The target is an anti-sigma factor antagonist from Streptosporangiaceae. Its binding site is a mostly helical surface that combines nonpolar side chains and threonines with several charged residues.

Target sequence: MTAPVILGLRPHPAEGDVEVLTAAGELDHSNAERLRGDFLRLLETHAPRALVLDLSGLTFCDSSGVRVLLAMRTRVQEAGGVLALAGLNRRLVRIFETTGLMHAFLVHETADEAARAVRSSSRHPGP

Starting binder, a 64-residue minibinder: MDKEISKAFYALRKSGKEELFEKALEAFDPLIYGEDSLSPEEYEKLKEEFLKKLKELLEEAKKQ

The two are predicted to dock like this:
């Protein structure tokens, strides 16, 4: 294990009702359940209606990581919120395209684009 | 080749059998992360094994 995976939460500077959660490091089977737990604690504390998960800091993400992303989406939706992903690297884009997960998530190139998109979705709450 | 894999993943997602979809994701890892380190022979063998696994998972999803 060369680096831990770390979550960082911040409000988006221009989209005040949007929070950005950054994930950095390597997300794999060794830390997936811990990351999931960290995320659940953040949700209990903040309960955001609109959340962007910025993945641009991830250097590795395998099937264990994808399962965590799916669990995060489910938990945000159950709380009545909207989740978008940003900053997928080329390998993760390939995984999402091949598996059809690109259609299961709101996916944008940048956190700023994702923040604008989830703000628009929160005015018309829906899938 | 990617079309065949994509169709299988899509069918698994639509089946609603999330555990089976997750098993397919796990089976995909060696192919995704091995393509730069595997010989062409090894890669094609893994790809064939993976496609076989996907078809088995799809059949299991239909039975449930």
């Amino acid at each position: 294990m060369t680096a831990p995976v770390i979550l960082g939460l911040r409000p988006h500077p221009a989209e005040g009702d949007v929070e950005v959660l950054t994930a950095a490091g390597e997300l794999d089977h060794s830390n997936a359940e811990r990351l999931r737990g960290d995320f659940l604690r953040l949700l209990e504390t903040h309960a955001p209606r609109a959340l962007v998960l910025d993945l641009s800091g991830l250097t590795f993400c395998d099937s264990s990581g994808v399962r965590v992303l799916l669990a995060m989406r489910t938990r945000v939706q159950e709380a009545g919120g909207v989740l978008a992903l940003a900053g997928l690297n080329r390998r993760l884009v390939r995984i999402f395209e091949t598996t059809g997960l690109m259609h299961a998530f709101l996916v944008h190139e940048t956190a700023d684009e994702a923040a604008r998109a989830v703000r628009s979705s929160s005015r018309h709450p829906g899938p | 080749m990617d079309k065949e894999i994509s169709k299988a993943f899509y069918a698994l997602r639509k089946s609603g059998k999330e555990e089976l979809f997750e098993k397919a994701l796990e089976a995909f890892d060696p192919l995704i992360y091995g393509e730069d380190s595997l010989s062409p022979e090894e890669y094609e063998k893994l790809k064939e094994e993976f496609l076989k696994k996907l078809k088995e998972l799809l059949e299991e999803a239909k039975k449930q």

Initially, the binder's first helix lies against target Thr98 and Thr99. Its second helix also covers Ile95 and forms salt bridges with Arg67, Arg91 and Arg94. All structures and binding effects described here are computed, not measured. Each mutant is compared with the parent, meaning the best design up to that point.

## Mutant 1: E18S

The predicted effect of E18S is neutral. Neither glutamate nor serine at this second-helix position makes steady contact with the target, and the parent is kept.

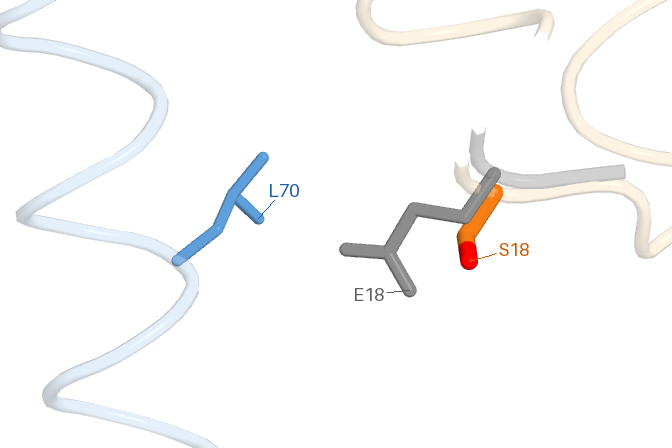
E18S is shown with target Leu70, with the old side chain in gray, the new one in orange and the target residue in blue. Only one of the repeated predictions is pictured each time, with dashes for its possible hydrogen bonds; a bond that most other predictions lack is treated as absent in the text.

## Mutant 2: Y33L

Y33L has a negative predicted effect. Binder Tyr33 rests against target Phe60, Asp62 and Arg91 and hydrogen-bonds to the Cys61 backbone, whereas leucine reaches only Phe60. A purely nonpolar side chain probably offers too little to this partly charged patch.

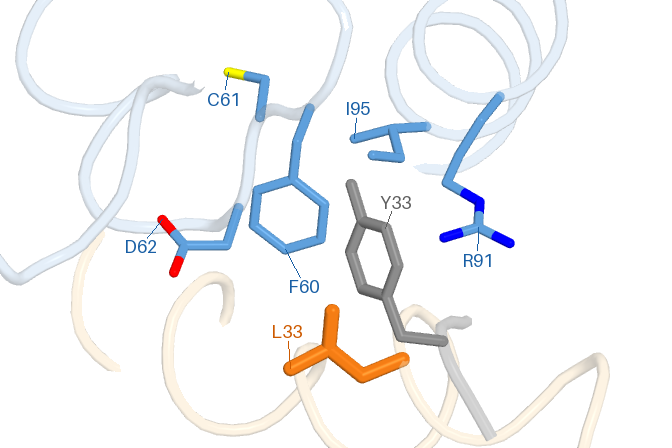
Y33L is shown with target Phe60, Cys61, Asp62 and Arg91.

## Mutant 3: F21L

For F21L, the predicted effect is negative. Phe21, in the binder's second helix, lies against target Leu101, while leucine finds no steady partner, perhaps because it lacks the ring's reach. Binder Phe9 also loses contact with target Thr98.

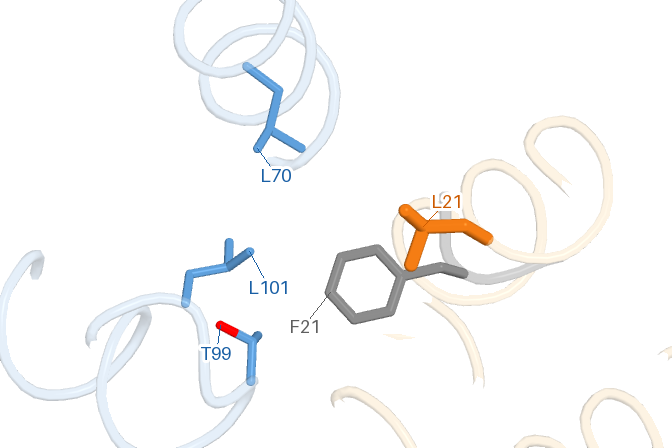
F21L appears with target Leu70, Thr99 and Leu101.

## Mutant 4: F21Y

F21Y leaves predicted binding about the same. Tyrosine keeps a ring but trades the contact with target Leu101 for a hydrogen bond to the Thr99 backbone. Binder Ser6 and Ile32 gain contacts while Tyr33 loses some, so the changes may cancel. The starting design remains the parent.

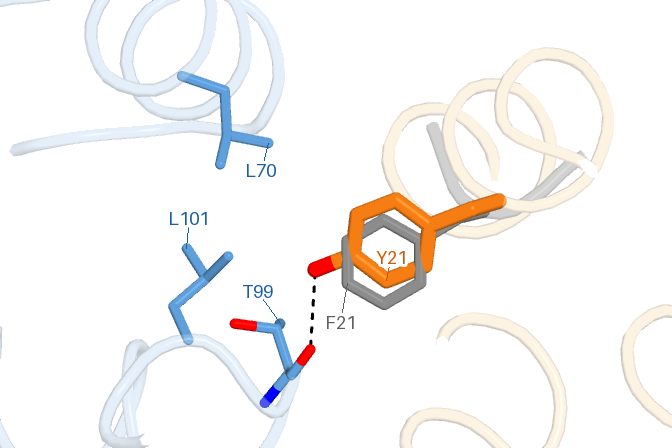
F21Y appears with target Leu70, Thr99 and Leu101.

## Mutant 5: Y10W/F21L/E26S/I32L

Together, Y10W/F21L/E26S/I32L have a strongly negative predicted effect. The binder shifts, and neither its Trp10 nor its Leu21 holds a steady contact. Leu32 keeps target Ile95 but exchanges Arg94 for Asp62, while Ser26 stays peripheral. F21L, unfavorable alone, plausibly contributes, but the swaps cannot be separated.

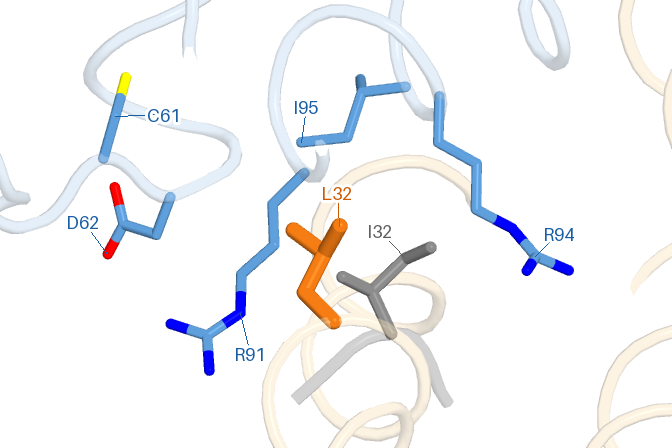
I32L is drawn with target Asp62, Arg91, Arg94 and Ile95.

## Mutant 6: R13F

The predicted effect of R13F is positive. Arg13, in the binder's first helix, only grazes the target, whereas phenylalanine settles against target Leu70, Leu101 and Ala104. This nonpolar patch likely suits a ring better than a charged group.

The binder shifts, and its Ile5, Ser6 and Phe9 lose their contacts with target Thr98. In exchange, binder Tyr10, Phe21 and Leu25 meet target His103, Leu70 and Arg67, respectively. This mutant becomes the parent.

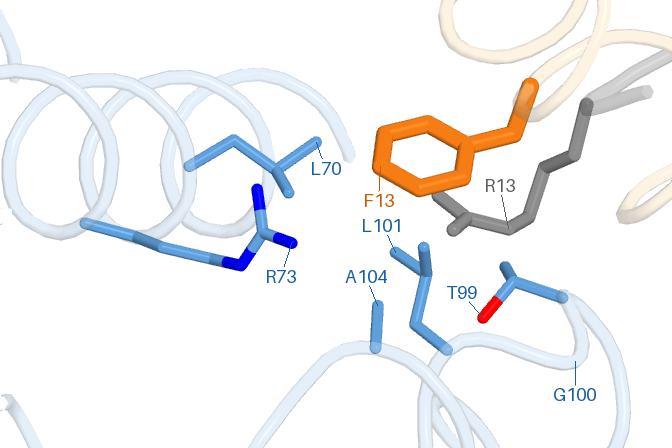
R13F is shown with target Leu70, Leu101 and Ala104.

## Mutant 7: F9G/E26D/I32L/D36P

With F9G/E26D/I32L/D36P, the predicted effect is strongly negative. Gly9 lacks the ring that covers target Thr99, and Pro36 gives up the salt bridge to target Arg91. Asp26 gains one to target Arg67, and Leu32 keeps most of isoleucine's contacts. Glycine and proline may also destabilize the helices, though no single cause is isolated.

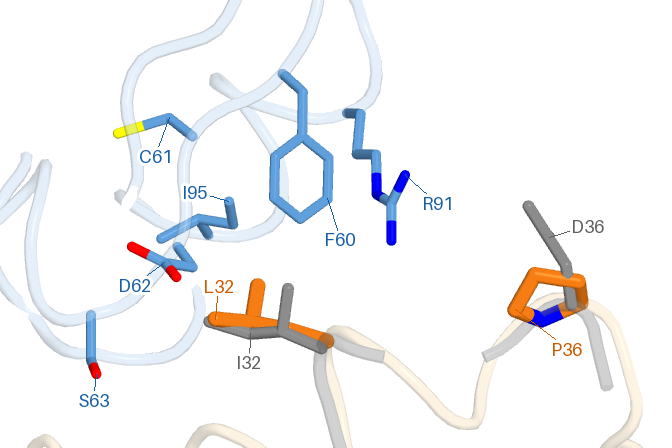
I32L and D36P appear with target Phe60, Asp62, Arg91 and Ile95.

## Mutant 8: F13M/I32F/E35W/D36E

F13M/I32F/E35W/D36E produces a large negative predicted effect. Met13 makes none of phenylalanine's nonpolar contacts, and Trp35 and Glu36 lose the salt bridges to target Arg94 and Arg91, respectively. The new rings at binder positions 32 and 35 both touch target Ile95, but apparently cannot offset these losses.

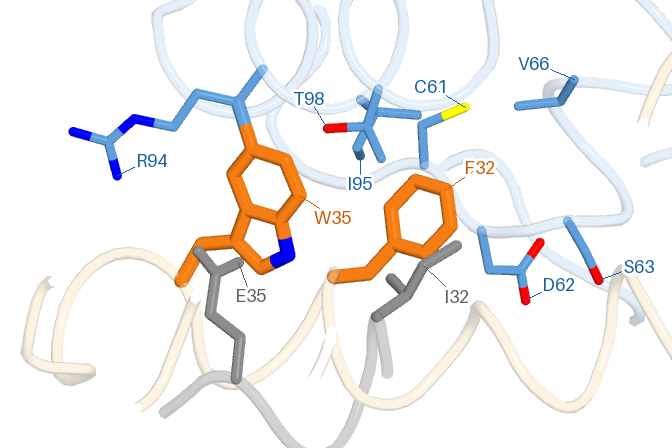
I32F and E35W are drawn with target Asp62, Val66, Arg94 and Ile95.

## Mutant 9: F13N

The single swap F13N has a strongly negative predicted effect. Where phenylalanine spans target Leu70, Leu101 and Ala104, the small, polar asparagine merely brushes Leu101. This supports the inference that the patch needs broad hydrophobic coverage.

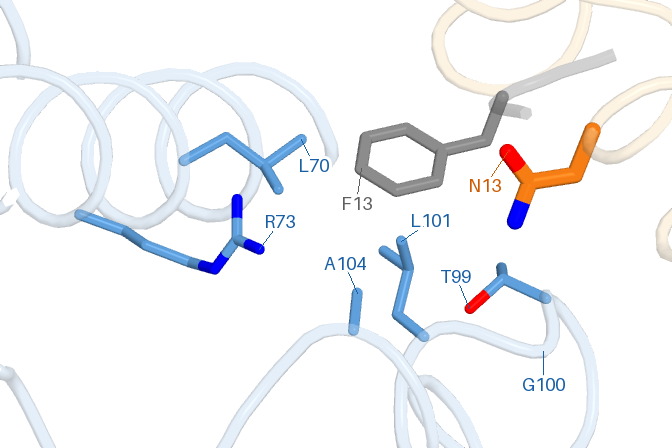
F13N is shown with target Leu70, Leu101 and Ala104.

## Mutant 10: S6R/F9K/F28M/Y33H

The predicted effect of S6R/F9K/F28M/Y33H is strongly negative. In the parent, Ser6 hydrogen-bonds to the target's Glu97 backbone, Phe9 and Phe28 cover target Thr99, and Tyr33 meets target Phe60 and Asp62. The mutant cannot be placed reliably on the target, so its own contacts offer no explanation.

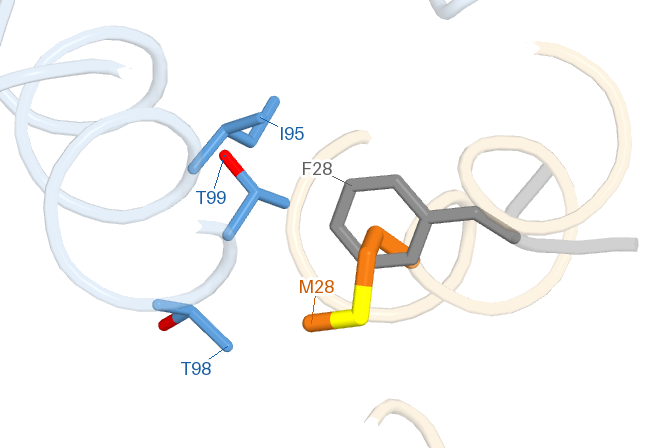
F28M appears with target Ile95, Thr98 and Thr99.

## Mutant 11: F9Y

F9Y gives a large negative predicted effect. Tyrosine still lies against target Thr99, but binder Tyr10 loses target Gly100 and binder Phe13 loses target Leu101. The added hydroxyl may fit poorly here and disturb how the first helix sits.

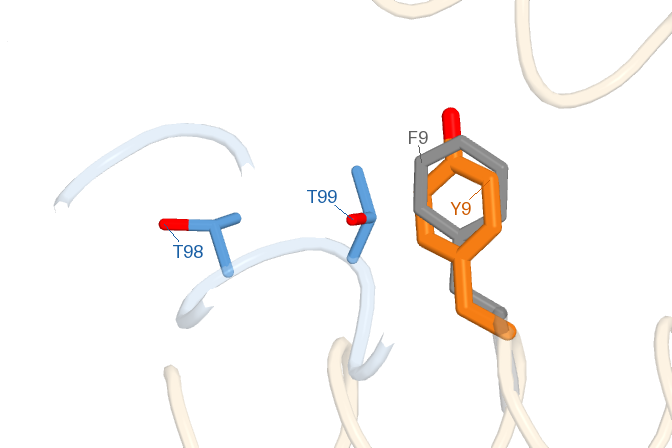
F9Y is drawn with target Thr98 and Thr99.

## Mutant 12: F28V/L31I/I32V/Y33D

For F28V/L31I/I32V/Y33D, all in the second helix, the predicted effect is positive. Val28 keeps target Thr99 and exchanges Thr98 for Ile95, while Ile31 just grazes Thr98. Val32 leaves target Phe60 and Asp62 and sits against Arg91, Arg94 and Ile95.

Asp33 replaces tyrosine's contacts with a salt bridge to target Arg91, which also pairs with binder Asp29 and no longer with Asp36. Smaller side chains and a well-placed acid may fit this surface better, though no swap can be credited alone. All four join R13F in the new parent.

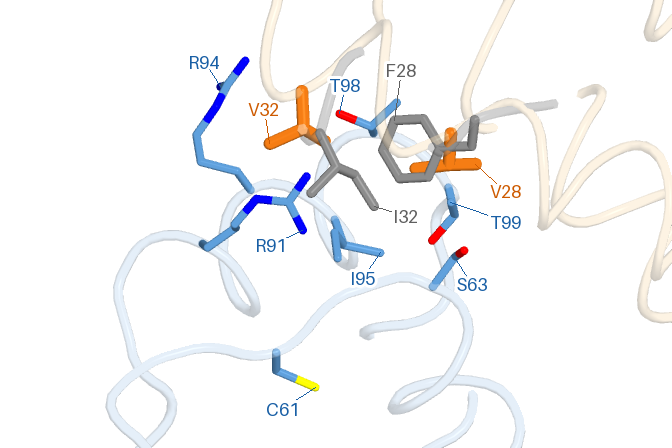
I32V and F28V are shown with target Arg91, Arg94, Ile95 and Thr99.

## Mutant 13: Y10T/L25S/E26L/V32W

Y10T/L25S/E26L/V32W has a strongly negative predicted effect, and its modelled placement is uncertain. The parent's Tyr10 covers target Gly100, Leu101 and His103, and its Leu25 covers Ser63, Val66 and Arg67. Shortening both could remove that packing, and tryptophan may crowd the space that binder Val32 fills.

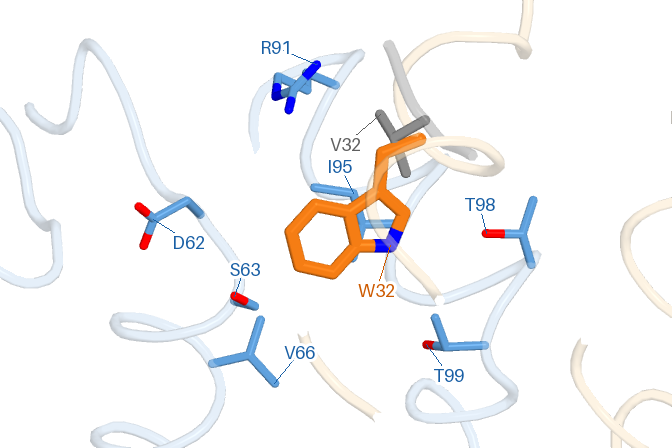
V32W appears with target Asp62, Val66, Arg91 and Ile95.

## Mutant 14: F9Y/Y10W/F13D/E26D

Combining F9Y/Y10W/F13D/E26D gives a strongly negative predicted effect, with no dependable model of the complex. The swaps alter the first-helix rings gathered around target Leu101. F9Y is unfavorable alone in an earlier parent, and Asp13 would bring a charge to a nonpolar patch, so both are plausible contributors.

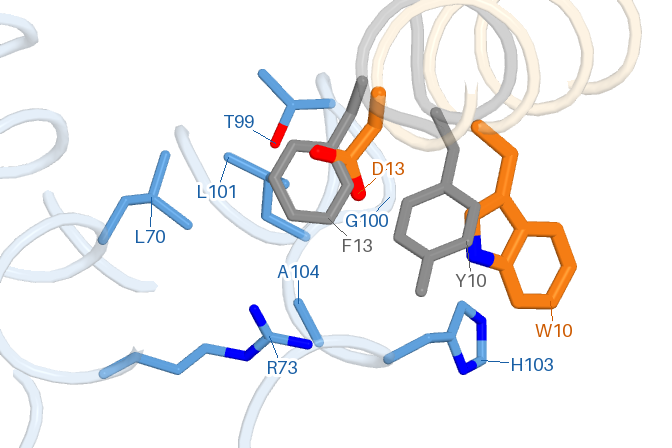
Y10W and F13D are overlaid on the parent's pose, with target Leu70, Leu101, His103 and Ala104.

## Mutant 15: E26A

E26A is essentially neutral in its predicted effect. Binder Glu26 only skims target Ser63 and Arg67, and alanine still skims Ser63, so there seems to be little to lose. The swap is not carried forward.

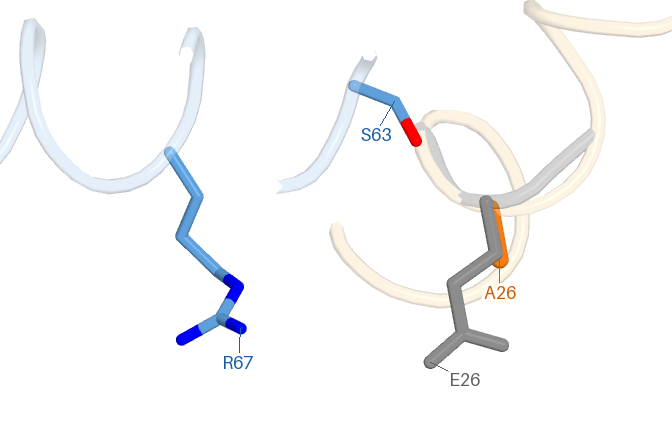
E26A is drawn with target Ser63 and Arg67.

## Mutant 16: Y10E/F13H/I31R/V32I

The predicted effect of Y10E/F13H/I31R/V32I is strongly negative. More polar residues replace binder Tyr10 and Phe13, which probably weakens the packing around target Leu101, and Arg31 adds positive charge near an arginine-rich surface. No trustworthy arrangement emerges, so contacts cannot confirm either explanation.

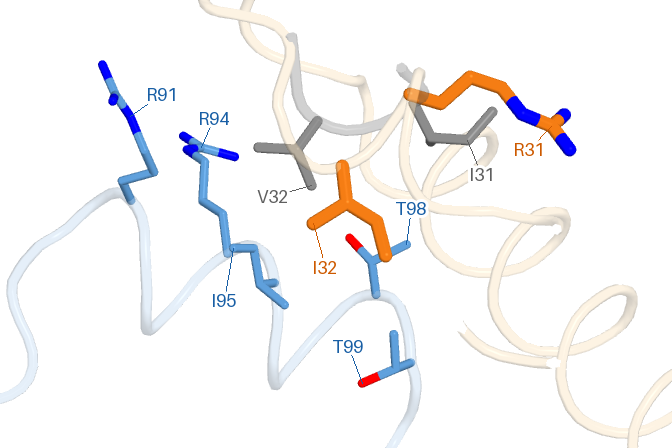
V32I and I31R are shown with target Arg91, Arg94, Ile95 and Thr98.

## Final design and target preferences

The best design is mutant 12, which carries R13F/F28V/L31I/I32V/Y33D. Its predicted binding is far better than that of the starting design, and its interface is modelled with confidence.

Final sequence: MDKEISKAFYALFKSGKEELFEKALEAVDPIVDGEDSLSPEEYEKLKEEFLKKLKELLEEAKKQ

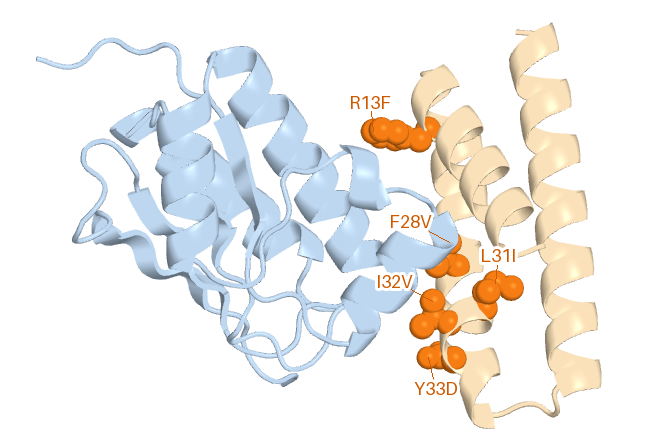
The final complex shows the target in pale blue and the binder in pale orange, with side chains that differ from the start as orange spheres.

On the binder's first helix, the predictions favor an aromatic cluster around target Leu101: Phe9 toward Thr99, Tyr10 toward Gly100 and His103, and Phe13 toward Leu70 and Ala104. Single swaps support phenylalanine at positions 9 and 13, while the case for Tyr10 rests on its contacts and on combined swaps.

On the second helix, they favor a ring at position 21, leucine at 25 against target Val66, and compact valines at 28 and 32 around target Ile95, the valines as part of a set with Ile31 and Asp33. Acidic residues complete the modelled interface: binder Glu22 pairs with target Arg67, Asp29 and Asp33 with Arg91, and Glu35 with Arg94. Binder positions 18 and 26 tolerate serine and alanine, respectively.

The predictions disfavor tyrosine at binder position 9, a polar residue at 13, and leucine at 21 or 33. Less certainly, because the evidence comes from combined swaps, they also disfavor bulky rings at 32, glycine or proline in the contacting helices, and leaving the target's Arg91 and Arg94 without acidic partners.